Fitting a minibinder to a Methylophaga DksA C4-type protein

How does a small helical protein grip a surface where greasy side chains sit beside charges of both signs? That was the problem posed by this DksA C4-type domain-containing protein from Methylophaga, whose site mixed phenylalanines and prolines with a strand bearing lysines and a glutamate.

Target sequence, possibly one domain of the protein: MRKELAEKIYQRCPIIYRGVNDGPKKNLMCFGFECSSGWFEMIFMLSEAVEKLAREKQRQGIDEEELPIVIQVKEKFGGLRFYVQNSSEEVNDLIAMAEQSSYGICEICGAAGGLMKAGPVMMTRCQKHMRSFQD

Starting minibinder, 94 residues: SDEELKKKESLDLAYYKIKGKELVEALKEDRSNKEARRELIEIFKTVRDFKYVPKQSKKAMQYLIKMLENHEKNGIPLSEEEVKWIAYVVGSLF

Computed backbone of the complex, before any changes:
Amino acid sequence: MRKELAEKIYQRCPIIYRGVNDGPKKNLMCFGFECSSGWFEMIFMLSEAVEKLAREKQRQGIDEEELPIVIQVKEKFGGLRFYVQNSSEEVNDLIAMAEQSSYGICEICGAAGGLMKAGPVMMTRCQKHMRSFQD
Amino acid sequence: SDEELKKKESLDLAYYKIKGKELVEALKEDRSNKEARRELIEIFKTVRDFKYVPKQSKKAMQYLIKMLENHEKNGIPLSEEEVKWIAYVVGSLF
């Protein structure tokens, strides 16, 4: 994902992305969003929804170390993977819906797409971006 | 215990991801880099043999091990597409 898009997500969602600078032994978000920019809007909407739930817990007096925290965001076998510690049933449901949606969204450009294979790899692409690894 | 092994494998995988990304950059600069090829073979063999790596990930790594060993044997440089396959496995499956 392009750095300027990732920065917009971090700025909008400071609670759940608070671990981004903790190093790889503690938090794998040091690798950034490990997907192409076509999933920006989906990840942004998911992140905002989870951030809202984290702010609600914060207002209830829940300690920061017990709030939801994003550990890793990546593409795997053509689908979104969005890993969270201190999750909840509501957060898990949001993640599951976004993961399911990702199999229909071109990772490169965000247009309607489908799952395909290239050599040993799987990816979700529209026809314009078939076999493209990056935007 | 299984949980301790799972946690150890997860930490080792993060280390191999960092190292693997460095080796991918070396191959982008020189697709005939013999040291990068050898180190990637050893990384893929090590991670392939992890208990808590999915079977589909192991198959992708086994494919790349065979591919890299063939290039080692014949001395032919990797293609751009083959370097992209390695980059995908390191970035997506690690």

All structures and effects on binding here were computed predictions, plausible guesses rather than measurements. Each trial made one or two swaps in the binder and was compared with the reference, the best design up to that point.

1. I18V shortened an isoleucine in the binder's first helix that rested against the target's P24 and F31. With I18V, predicted binding came out about equal to the reference's. Valine reached both partners, suggesting that the extra methyl group mattered little. The starting design remained the reference.

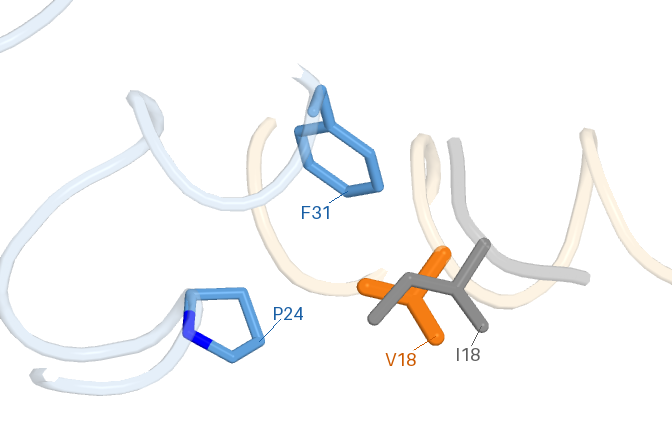
I18V beside target P24 and F31, with the old side chain gray, the new one orange and target residues blue. Here and below, any dashes link polar atoms that lie close in one sampled model; the text goes by what most predictions agree on, which may be fewer bonds.

2. K17H replaced a helix 1 lysine that touched target F31 and formed a salt bridge with E34. Y88F removed the hydroxyl from a helix 4 tyrosine that lay against target E75, V121 and F133 and hydrogen-bonded to E75 and the M122 backbone. Relative to the reference, the pair made a poorer predicted binder. The variant could not be placed reliably, leaving the cause unclear.

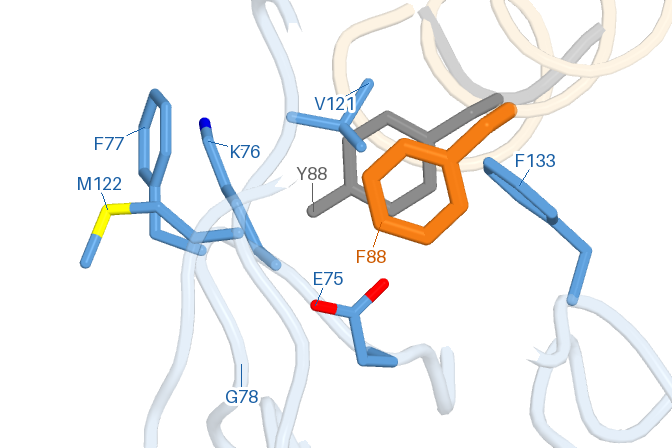
Y88F laid onto the earlier design's pose, near target E75, V121, M122 and F133.

3. E81G and W85L both altered helix 4, where E81 paired with target R131 and W85 covered target G119, P120 and F133. For this variant, expected binding was weaker than the reference's. Its position on the target was uncertain. Losing a charge, shrinking the tryptophan or loosening the helix with glycine could each have contributed.

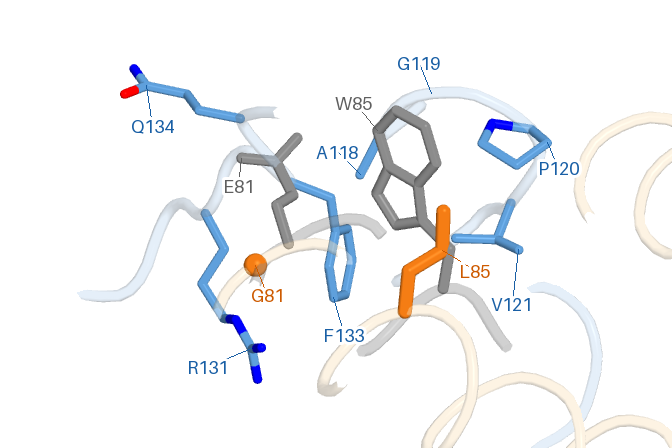
W85L and E81G with target G119, P120, R131 and F133.

4. Q56M exchanged a helix 3 glutamine that leaned on target F77 for methionine. The swap was predicted to be neutral for binding. Methionine met the same ring, while binder Y88 lost touch with target F133. A greasier side chain of similar length apparently offered no net advantage.

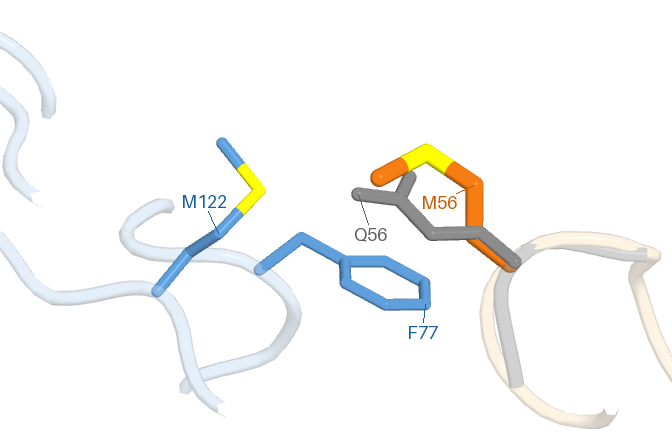
Q56M next to target F77 and M122.

5. A60W enlarged a helix 3 alanine that grazed target P120, while Y88D replaced the tyrosine bonded to target E75 and M122. The short version for this pair: worse predicted binding. No dependable arrangement of the complex emerged. Tryptophan may have crowded the interface, or aspartate may have been repelled by target E75, but neither was tested alone.

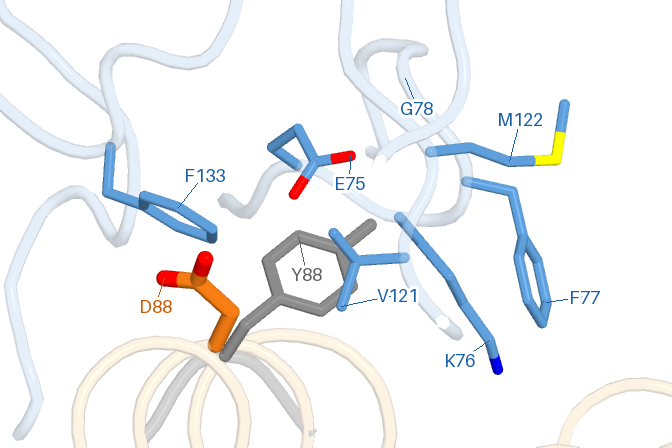
Y88D laid onto the earlier design's pose, among target E75, F77, V121 and F133.

6. K17N and K21H replaced the helix 1 lysines that paired with target E34, the first of which also touched F31. With both swaps, modelled binding came out about level with the reference. Neither new residue held a steady contact, and the binder shifted. Its I18 left target P24 and F31 and its S92 lost a backbone bond to target K74, while its Y63 and W85 reached target G119 and A118, respectively. Those gains may have offset the losses.

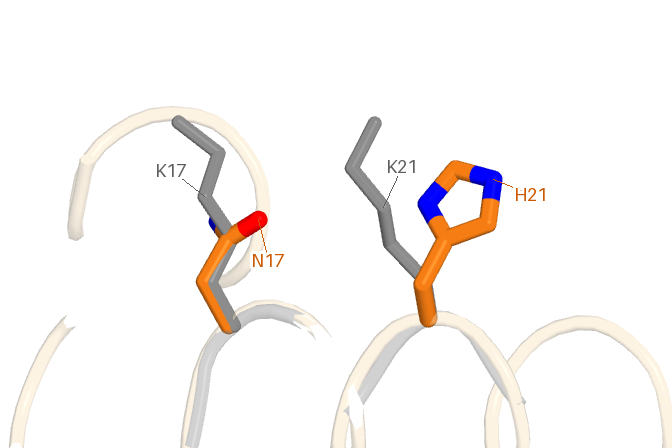
K17N and K21H, with the old binder laid onto the new pose and no target residue close enough to draw.

7. I18W enlarged the isoleucine facing target P24 and F31, and L93P replaced a loop leucine lying against target K76 and F77. Together they made the design a poorer predicted binder than the reference. There was no trustworthy pose to explain why, though tryptophan's bulk and proline's constrained backbone were both plausible causes.

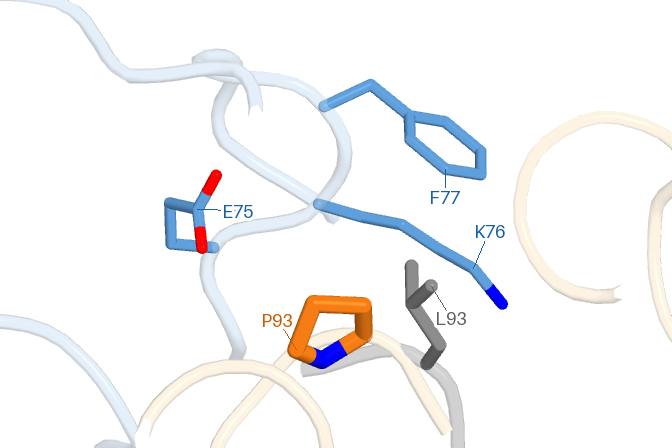
L93P beside target E75, K76 and F77.

8. S10R changed a helix 1 serine with no lasting target contact. S92N changed a helix 4 serine that hydrogen-bonded to target E75 and, through its own backbone, to K74. For this variant, expected binding was stronger, and it became the reference. N92 bonded to the backbones of target E34 and E75, while R10 only brushed target L28 and Q85. Binder K17 no longer sat near the like charge of target K74, although Y88 lost contact with target F133. The amide's longer reach may have helped, but the credit belonged to the pair.

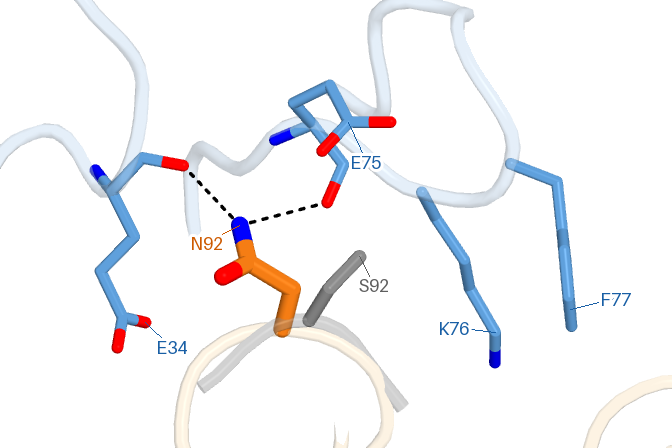
S92N with target E34, E75, K76 and F77.

9. F94V shrank the binder's last residue, which only skimmed target Q72 and K74. The swap was computed to be neutral for binding and was set aside. Valine settled against target L28, and its backbone hydrogen-bonded to Q72 and K74. However, binder N92 lost its bonds to the target backbone and Y88 lost its bond to target F77, suggesting an even trade.

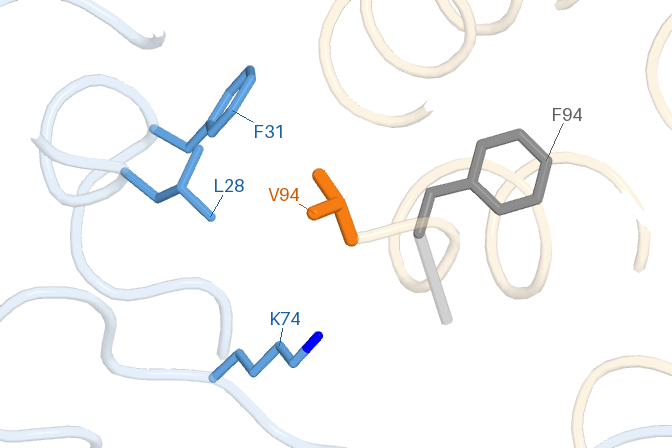
F94V near target L28, F31 and K74.

10. S1D altered the binder's first residue, which had no regular partner, and L93F replaced the leucine against target K76 and F77. In short, the prediction was worse binding. The complex was too uncertain to read contacts from. Position 93 was the likelier culprit, since both variants that changed it fell behind, but each carried another swap.

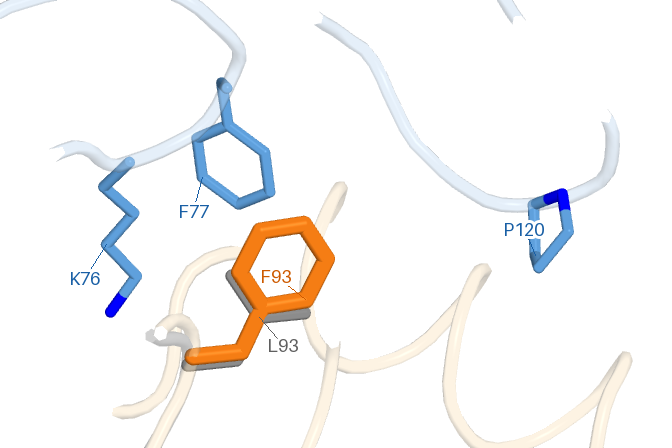
L93F beside target K76, F77 and P120.

11. P54D put an aspartate in place of a binder loop proline that just reached target K76. With P54D, predicted binding came out far stronger, and this design became the reference. D54 formed a salt bridge with that lysine. As the swap stood alone, giving the positive charge a partner was the likeliest explanation, though removing proline may also have relaxed the loop.

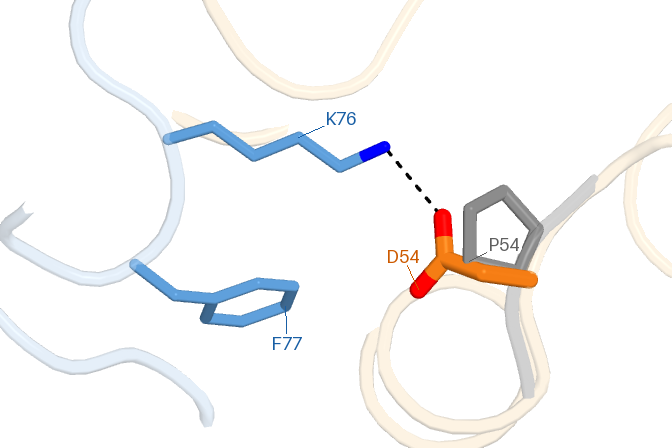
P54D next to target K76 and F77.

12. A14I enlarged a helix 1 alanine that lightly touched target P24 and L28, while F94V again replaced the terminal phenylalanine, whose backbone now bonded to target K74. The pair made a better predicted binder, and both swaps were carried forward. I14 nestled against target P24 and L28, and V94 met L28 while bonding through its backbone to Q72 and K74. Binder A60 and Y88 gained contact with target F77, and N92 with K76. Meanwhile binder I18 left P24, and N92 lost its bonds to target E34 and K74. Fuller hydrophobic packing probably helped. F94V had been neutral in an earlier reference, pointing toward I14 or the combination.

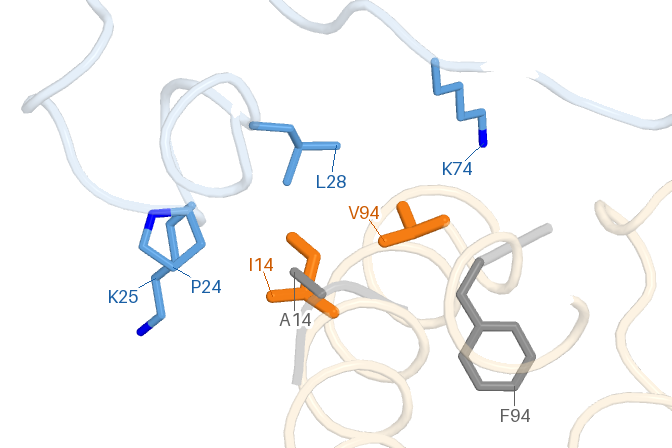
F94V and A14I around target P24, K25, L28 and K74.

13. K17L removed the lysine that touched target F31 and paired with E34, and D54W removed the aspartate paired with target K76. For this variant, expected binding was far weaker than the reference's. L17 still touched F31, and W54 spread over target K76, F77 and R81, but the salt bridges were gone. Binder I18 also left F31, and N92 lost its bond to target E75. Given trials 6 and 11, losing D54 probably mattered more than losing K17.

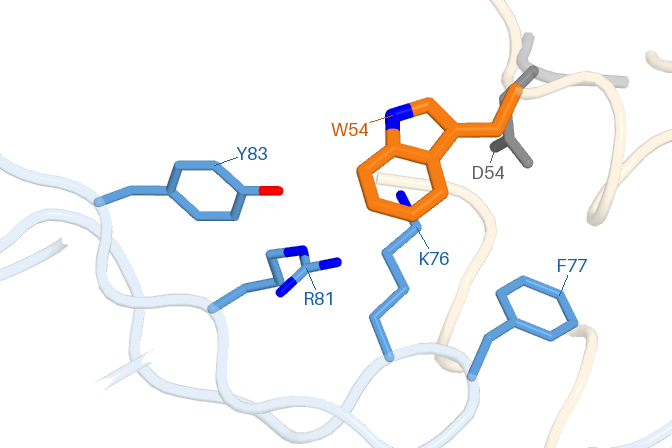
D54W with target K76, F77, R81 and Y83.

14. W85L shrank the tryptophan over target G119, P120 and F133, and N92Q lengthened the asparagine that touched target K76 and bonded to the E75 backbone. The pair was predicted to be detrimental to binding. L85 traded G119 for V121, while Q92 kept the hydrogen bond but left K76. Binder A60 and Y88 both lost hold of target F77. Looser packing was a plausible cause, though it could not be assigned to either swap.

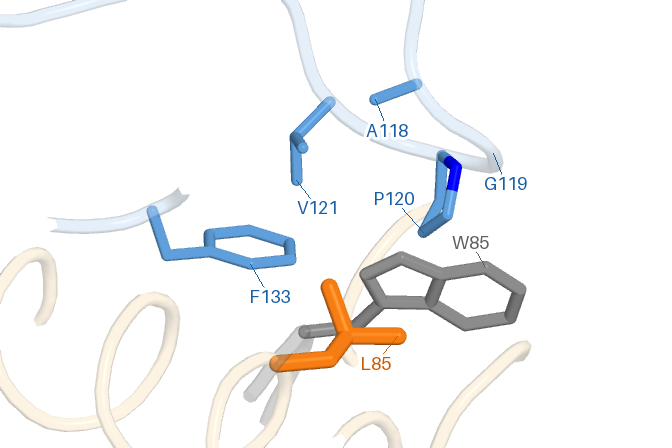
W85L against target G119, P120, V121 and F133.

15. K84Q took the charge off a helix 4 lysine resting on target F133. The short version for K84Q: no predicted change in binding. Glutamine lay against the same ring, so the contact probably depended on the side chain's carbon stem more than its charge.

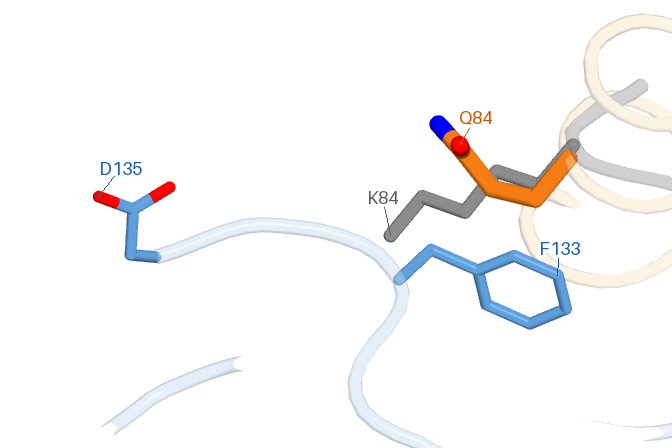
K84Q beside target F133 and D135.

16. Y88K replaced the tyrosine that now sat against target E75, F77 and V121, hydrogen-bonding to E75 and the backbones of F77 and M122. With Y88K, computed binding came out about equal to the reference's. Lysine formed a salt bridge with E75 and touched V121 and F133. Binder A60 left target F77, but L11, Y63 and W85 reached target K25, G119 and A118, respectively, perhaps helping to compensate for the missing ring.

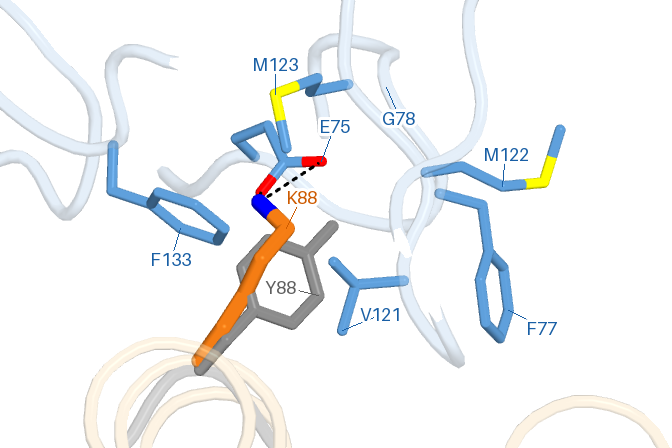
Y88K among target E75, F77, V121 and F133.

17. E4F changed a helix 1 glutamate with no stable target contact, and Y88V shortened the same hydrogen-bonding tyrosine. Relative to the reference, these made an equivalent predicted binder. F4 found no partner, while V88 touched target V121 and F133. Binder A60 again left F77, and Y63 and W85 extended their contacts around target A118, G119 and V121. Polar bonds from position 88 appeared dispensable in this setting.

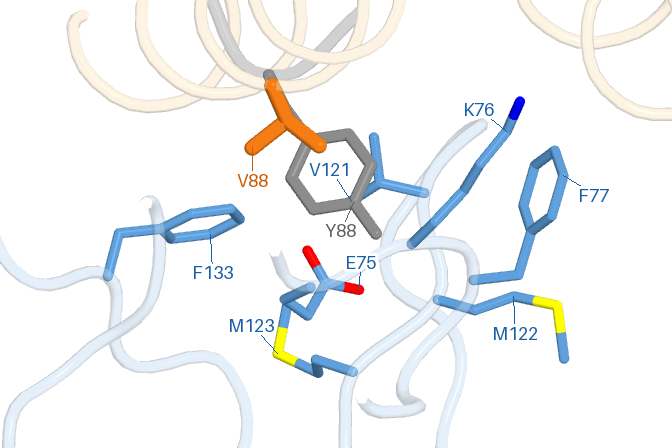
Y88V near target E75, V121, M122 and F133.

18. R10I replaced an arginine that grazed target L28 and I71, and Y88M replaced the tyrosine against target E75, F77 and V121. For this variant, expected binding was on par with the reference's. I10 made no lasting contact, and M88 lay against target V121 and F133. Binder L11, Y63 and E81 gained contacts, while A60 left target F77 and V94 left L28. Once more, the changes seemed to balance.

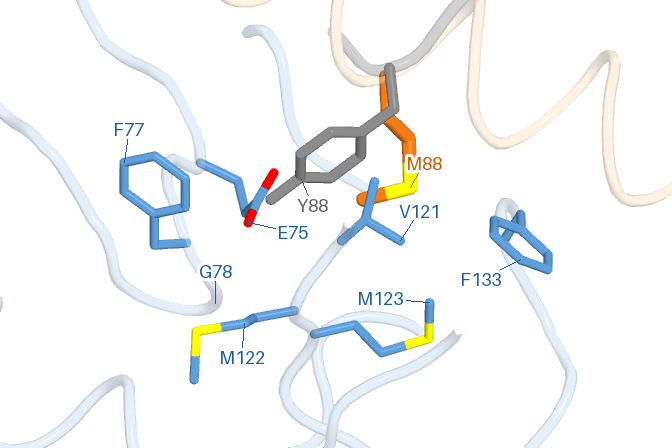
Y88M with target E75, F77, V121 and F133.

The best design overall was the reference set in trial 12, carrying S10R, A14I, P54D, S92N and F94V. It was predicted to bind far better than the start, with a confidently modelled interface.

Final sequence: SDEELKKKERLDLIYYKIKGKELVEALKEDRSNKEARRELIEIFKTVRDFKYVDKQSKKAMQYLIKMLENHEKNGIPLSEEEVKWIAYVVGNLV

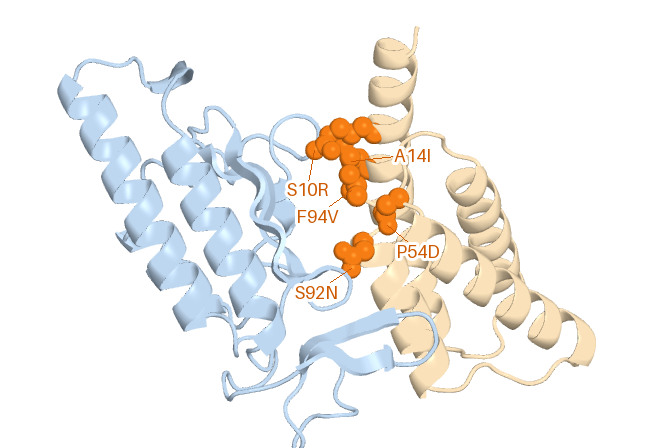
The whole final complex, with the target pale blue, the binder pale orange and side chains that differ from the start as orange spheres.

What did this target want from a binder? Most clearly, the predictions favored a negative charge at binder position 54, facing target K76. They also favored branched hydrophobic residues at 14 and 94, introduced together, around target P24 and L28. Asparagine at 92, which arrived with arginine at 10, bonded to the target's E75 backbone.

Elsewhere, the favored design covered target F31 with I18, K17 and K21, the lysines also pairing with target E34. Its Q56 and A60 met target F77, and its Y63 and W85 lay over target P120. Binder positions 18, 56 and 84 tolerated modest swaps. In the final setting, position 88 accepted lysine, valine or methionine, each of which kept contact with target V121.

Above all, the predictions argued against trading the charges at binder positions 17 and 54 together for hydrophobic contacts. They also suggested caution about shrinking W85, replacing L93, or putting tryptophan at 18 or 60, although each of those was tried only alongside another swap.